Biochemist: What surface does this nanobody cover on its target, a heavy-metal-associated domain-containing protein from Pseudomonas?

The target: MKTLNMKSLLTLLLCLPVLAWGIQRQVVEIEVRGLTCPFCVYGLSQNLNKVPGVDKAEVDLDARRARIELSPGQTPNIEQFRAIIRDAGFTPGEARVHSEELSP

The starting nanobody: QVQLQESGGGLVQPGGSLRLSCAASGSIAGIYYMGWYRQAPGKQREQVATINNEGSTYYADSVKGRFTISRDNAKNTVYLQMNSLKPEDTAVYYCNAHVLTLSGLFKASWGQGTQVTVSS

Predicted complex (target, then binder):
Amino acid sequence: MKTLNMKSLLTLLLCLPVLAWGIQRQVVEIEVRGLTCPFCVYGLSQNLNKVPGVDKAEVDLDARRARIELSPGQTPNIEQFRAIIRDAGFTPGEARVHSEELSP
Amino acid sequence: QVQLQESGGGLVQPGGSLRLSCAASGSIAGIYYMGWYRQAPGKQREQVATINNEGSTYYADSVKGRFTISRDNAKNTVYLQMNSLKPEDTAVYYCNAHVLTLSGLFKASWGQGTQVTVSS
């Protein structure tokens, strides 16, 4: 009769959570007040995407919000993003930061 | 560096017309768009009309059909023709330009503002 190997089962269980855990990144969402015209999103999007450590920045005209996805291991500089929004002629509003797992 | 100078504001009766001008000067290597914002007392600044470097236009719903933005590329000047003016159009009107800098960043430039008053 095969005995269940408790050491092998514990090792497998410990490895499974590590193998299932994806890479984390931080995401910043900032309200952009005054964002009312389609041409206004282009310059803001371009400026945000050029910030070192930003993988992707999208500006949503309908939601009046910028969503900024950081590279793994990067922490956001919220005040830098706010300054960029002001330089583009808009008013930054509430900023929210959360972590999310990168999808395979 | 870009300086913007507005002109053409004033007092007008309801139903009247005004034409605003905004001339851009300075280091004008690239202007992505120019346009007009307005701010009434106690209110937030709102977009009125913009025109981009390809001639495409955008208007706030409150001014569609009454206001027309146009530009003269040779003079780096934009115009706002305002017809059928209403008391709710009373505001300070600001010219705005989005300029591509040499560092590759877009930056807004603003004029000083010109007063438009629509009153009997």

Structural biologist: It covers the target's loop at Thr36 and Cys37, the helix from Pro38 to Lys50, and a second helix at Asp87 and Ala88. Numbering is sequential along each chain, without an antibody scheme. All structures and binding outcomes here are computed rather than measured.

Biochemist: The first trial mutates the binder with T50M and G104D. Which binds more tightly, the variant or the starting design?

Structural biologist: The variant, by a large predicted margin, so it becomes the baseline. In CDR2, Thr50 meets only target Phe39, while the longer, nonpolar Met50 also reaches Cys37 and Cys40. In CDR3, Asp104 loses glycine's backbone hydrogen bond to target Lys50. Binder Gln47 and Tyr58 gain hydrogen bonds to the target loop. Fuller packing may help, but neither mutation is tested alone.

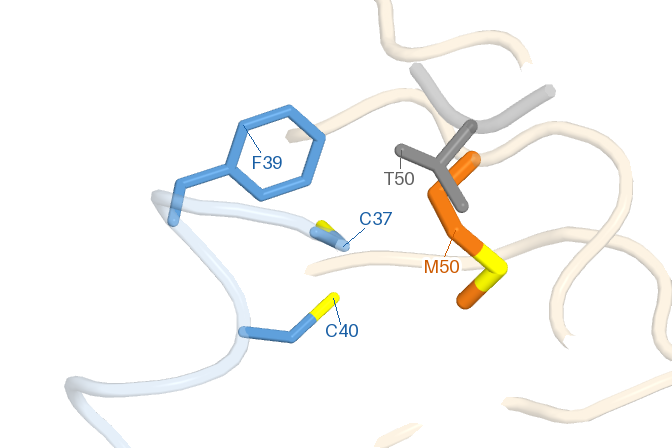
T50M beside target Cys37, Phe39 and Cys40, with the old side chain gray, the new orange and target residues blue. Only one of the repeated predictions is pictured each time, with dashes for its possible hydrogen bonds; the text goes by what most predictions agree on, which may be fewer bonds.

Biochemist: Is binding diminished with Y32V, Y33W and N52S?

Structural biologist: Yes, greatly, in the prediction. In the baseline, CDR1's Tyr32 lies against target Tyr42, its Tyr33 against target Phe39 and Cys40, and CDR2's Asn52 against target Phe39. The variant cannot be placed reliably, so its contacts are unknown.

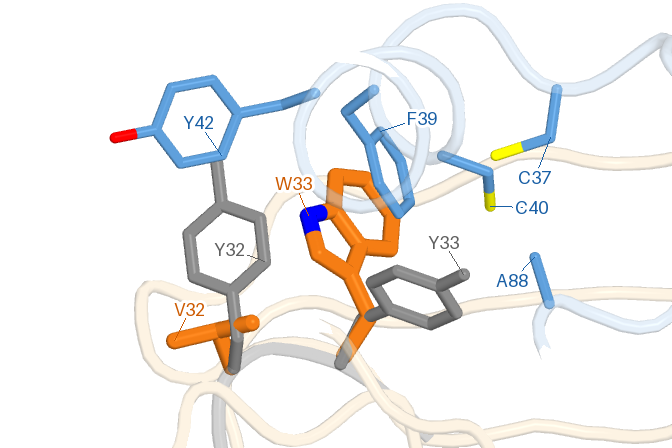
Y33W and Y32V overlaid on the earlier pose, near target Phe39, Cys40 and Tyr42.

Biochemist: With Y32A and Y58S, is binding tightened or loosened?

Structural biologist: Much loosened, as modelled. Binder Ala32 lets go of target Tyr42. In CDR2, Tyr58 hydrogen-bonds to target Thr36 and spans Thr36 through Phe39, whereas serine reaches only Cys37 and Phe39. Losing that broad ring plausibly contributes.

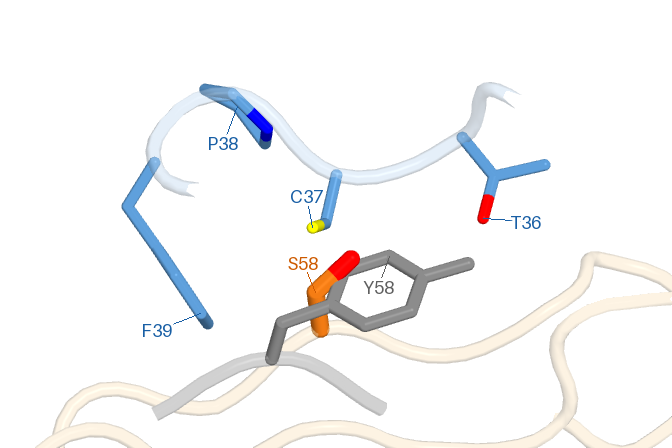
Y58S beside target Thr36, Cys37, Pro38 and Phe39.

Biochemist: Would it bind better or worse after Y33L and F106L?

Structural biologist: Far worse, by prediction. Two binder rings disappear: Tyr33, and CDR3's Phe106, which rests on target Tyr42, Gly43 and Gln46. No dependable arrangement shows what the leucines do.

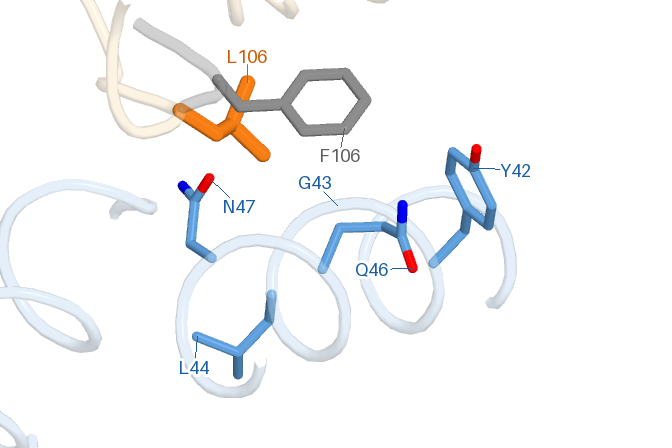
F106L near target Tyr42, Gly43, Gln46 and Asn47.

Biochemist: Is the variant with Y32F and I51T a poorer binder?

Structural biologist: No, it is predicted to be about equivalent, and the baseline stays. Binder Phe32 still meets target Tyr42 without the hydroxyl, and CDR2 position 51 only grazes target Phe39 either way.

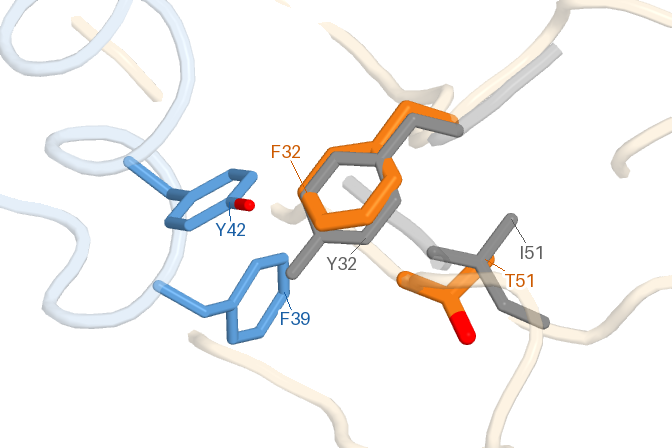
Y32F and I51T with target Phe39 and Tyr42.

Biochemist: Compare Y32I plus F106S with the baseline: which binds more tightly?

Structural biologist: The baseline, by a wide computed margin. Binder Ile32 makes no lasting contact. Binder Ser106 keeps the backbone hydrogen bond to target Asn47 and still touches Gly43, but loses Tyr42 and Gln46, suggesting that the bond cannot replace side-chain packing.

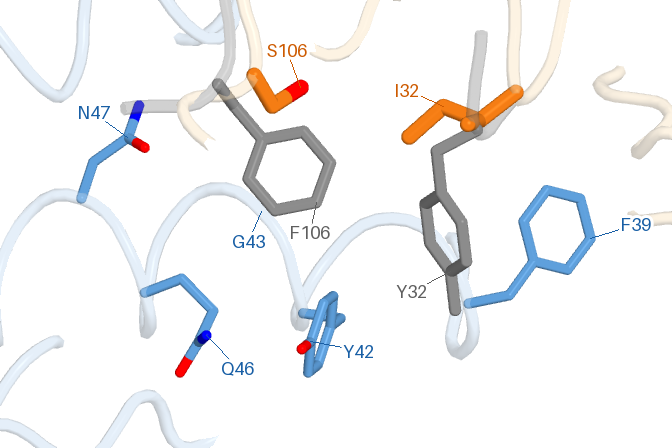
F106S and Y32I near target Tyr42, Gly43, Gln46 and Asn47.

Biochemist: Do Y32M, Y58M and F106W diminish binding?

Structural biologist: Yes, predicted binding falls sharply. Three binder rings contacting the target loop and helix change together, and without a trustworthy pose the cause stays open.

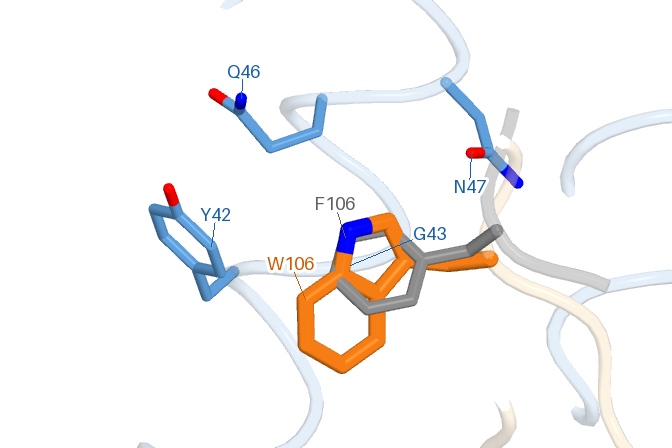
F106W beside target Tyr42, Gly43, Gln46 and Asn47.

Biochemist: Does Y58H tighten or loosen binding?

Structural biologist: It loosens it, by the look of the model. Histidine covers the same four target residues and hydrogen-bonds to the backbone of Thr36. Tyrosine's larger ring may fit better, though such similar contacts explain little.

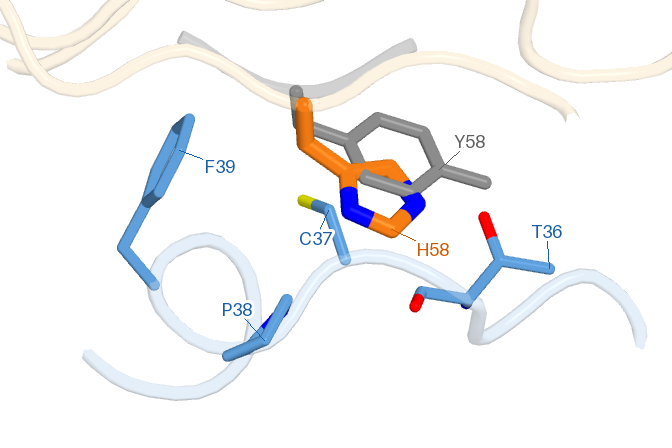
Y58H with target Thr36 through Phe39.

Biochemist: Would binding be better or worse after F106L alone?

Structural biologist: Much worse, as computed. Leucine retains target Tyr42, Gly43 and the backbone bond to Asn47, but loses Gln46. Glycine leaves a shallow spot on the target helix, which a flat ring probably covers better than a branched chain.

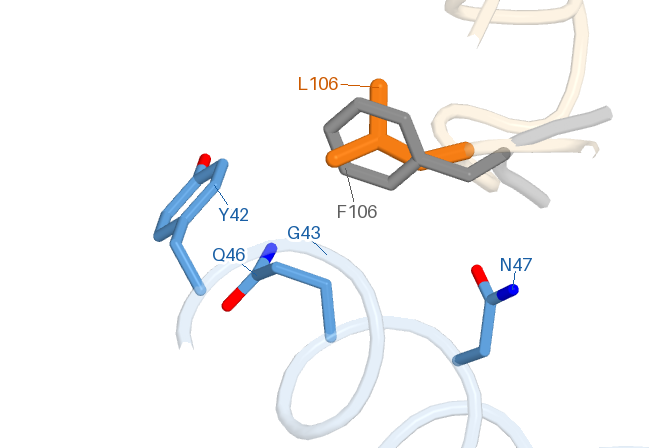
F106L against target Tyr42, Gly43, Gln46 and Asn47.

Biochemist: Do H98F and L100E, both in CDR3, make a poorer binder?

Structural biologist: Yes, poorer in the prediction. Binder His98 touches target Ala88 and hydrogen-bonds to its backbone; phenylalanine touches target Gly43 and Ala88 without that bond. Binder Glu100 gains a salt bridge to target Lys50, where leucine has no stable contact. However, binder Gln47 loses two hydrogen bonds to the target loop, and binder Met50 loses target Cys40. These losses may outweigh the bridge.

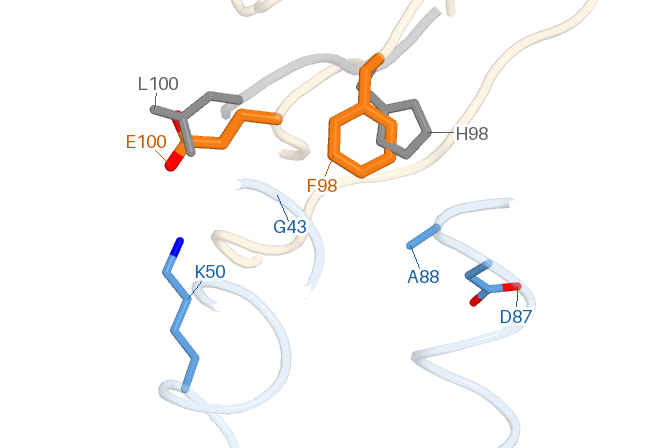
H98F and L100E with target Gly43, Lys50, Asp87 and Ala88.

Biochemist: Which binds more tightly, the baseline or a variant with M50T, H98N and L105P?

Structural biologist: The baseline is expected to, by far. The mutations remove binder Met50 from the target cysteines, binder His98 from target Ala88, and CDR3's Leu105 from target Asn47 and Lys50. The variant's placement is too uncertain to apportion the loss.

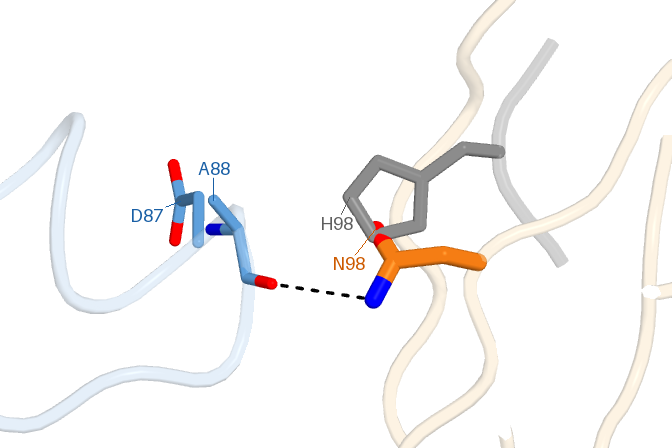
H98N near target Asp87 and Ala88.

Biochemist: Is binding diminished in the L100P variant?

Structural biologist: Yes, modelled binding is diminished. Neither residue holds a steady target contact, so contacts don't explain it. Proline may restrict the shape of CDR3.

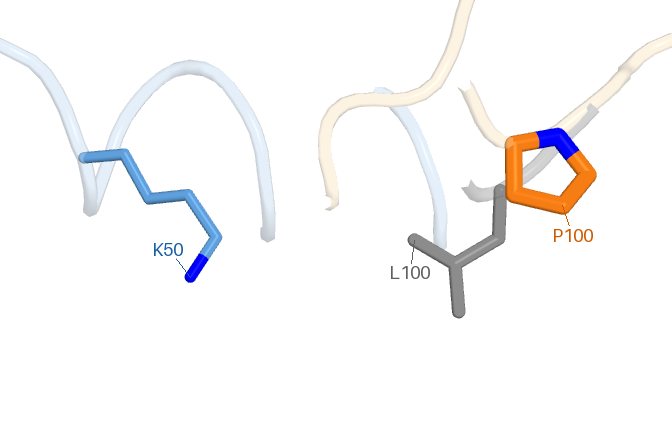
L100P with target Lys50.

Biochemist: With S56W and Y58M, is binding tightened or loosened?

Structural biologist: Greatly loosened, the prediction says. CDR2's Ser56 sits against target Phe39, near binder Tyr58. No reliable pose emerges, though the result fits the other losses that accompany replacing this tyrosine.

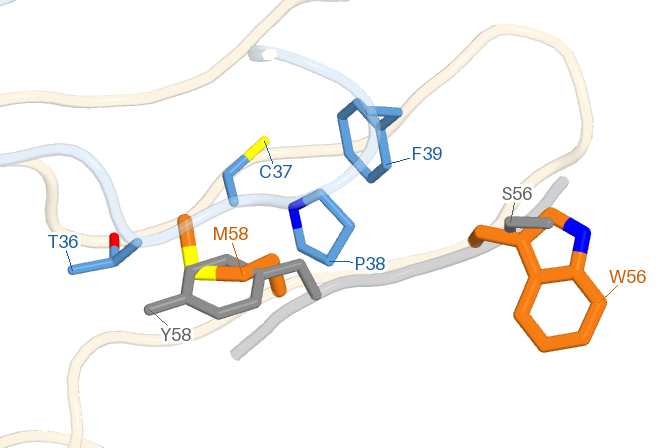
Y58M and S56W with target Thr36 through Phe39.

Biochemist: Would it bind better or worse after Y33I?

Structural biologist: Worse, as predicted. Isoleucine keeps target Phe39 but loses Cys40. Binder Tyr32, Met50 and His98 also lose contacts, while binder Gln47 and Phe106 gain some. A ring seems better at spanning this patch.

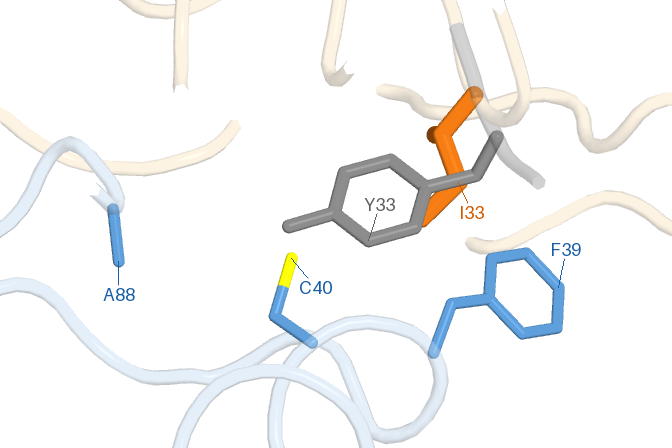
Y33I near target Phe39, Cys40 and Ala88.

Biochemist: Is the variant with Y32D and I51F a poorer binder?

Structural biologist: No, it is predicted to be better, and becomes the baseline. Binder Asp32 only brushes target Tyr42, where tyrosine packs, and binder Phe51 hardly meets target Phe39, like isoleucine. Contacts don't explain the gain, but a ring at binder position 32 appears dispensable.

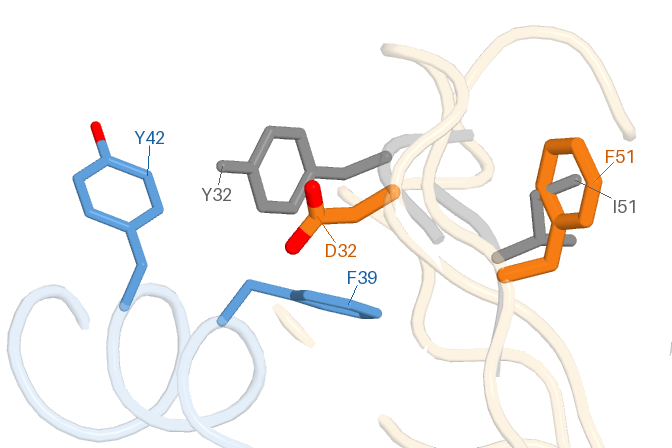
Y32D and I51F with target Phe39 and Tyr42.

Biochemist: Compare H98L with this baseline: which binds more tightly?

Structural biologist: The variant, as computed, so H98L is carried forward. Here histidine touches target Gly43 and Ala88 without its earlier hydrogen bond. Leucine keeps only Ala88, while the binder's framework Arg45 gains a hydrogen bond to the backbone of target Gly89. A compact nonpolar side chain may suit alanine's methyl group.

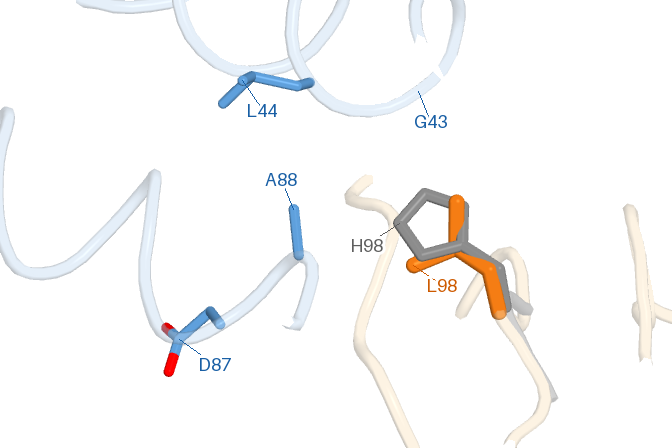
H98L near target Gly43, Leu44, Asp87 and Ala88.

Biochemist: Is binding diminished with Y33F, F51E and L105Y?

Structural biologist: No, predicted binding is enhanced, and all three are kept. Binder Phe33 retains target Phe39 and Cys40, and binder Glu51 stays marginal. Binder Leu105 touches only target Asn47, whereas tyrosine also reaches Ile84 and Asp87, hydrogen-bonding to the latter. Bridging the helices plausibly helps, although no trial isolates it.

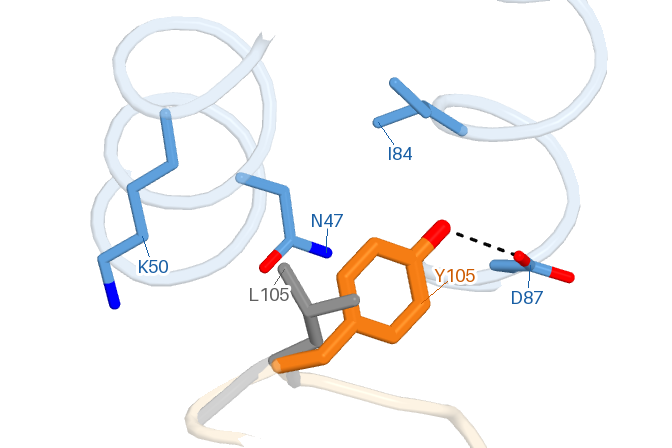
L105Y with target Asn47, Lys50, Ile84 and Asp87.

Biochemist: Which design is best overall?

Structural biologist: That one, carrying Y32D, Y33F, T50M, I51E, H98L, G104D and L105Y relative to the start. It is predicted to bind far better, with a confidently modelled interface.

Its sequence: QVQLQESGGGLVQPGGSLRLSCAASGSIAGIDFMGWYRQAPGKQREQVAMENNEGSTYYADSVKGRFTISRDNAKNTVYLQMNSLKPEDTAVYYCNALVLTLSDYFKASWGQGTQVTVSS

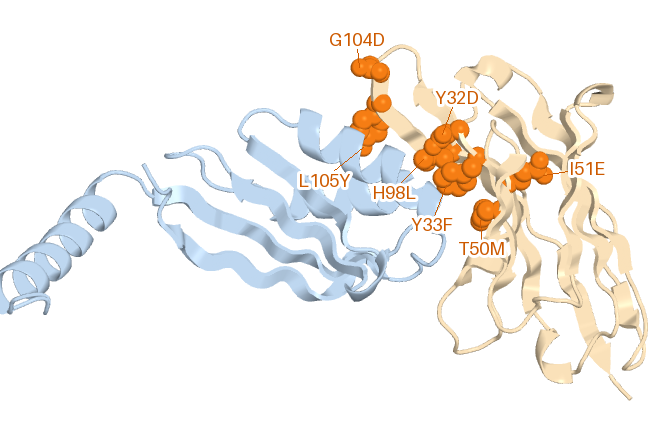
The final complex, target pale blue and binder pale orange, with side chains that differ from the start as orange spheres.

Biochemist: What does this target want from a binder?

Structural biologist: The predictions favor nonpolar cover over target Cys37, Phe39 and Cys40, supplied by the binder's phenylalanine or tyrosine at 33, methionine at 50 and tyrosine at 58. Binder Gln47 and Tyr58 add hydrogen bonds to the target loop.

Along the helices, they favor binder Phe106 over target Gly43 and binder Leu98 against target Ala88. The best design also has its Tyr105 bridging target Asn47 and Asp87, and its Asp104 forming a salt bridge with target Lys50, though neither contribution is isolated. Binder positions 32 and 51 can accept acidic residues.

The predictions argue against shrinking binder Tyr58 or Phe106, replacing the ring at 33 with a branched chain, or putting proline at 100.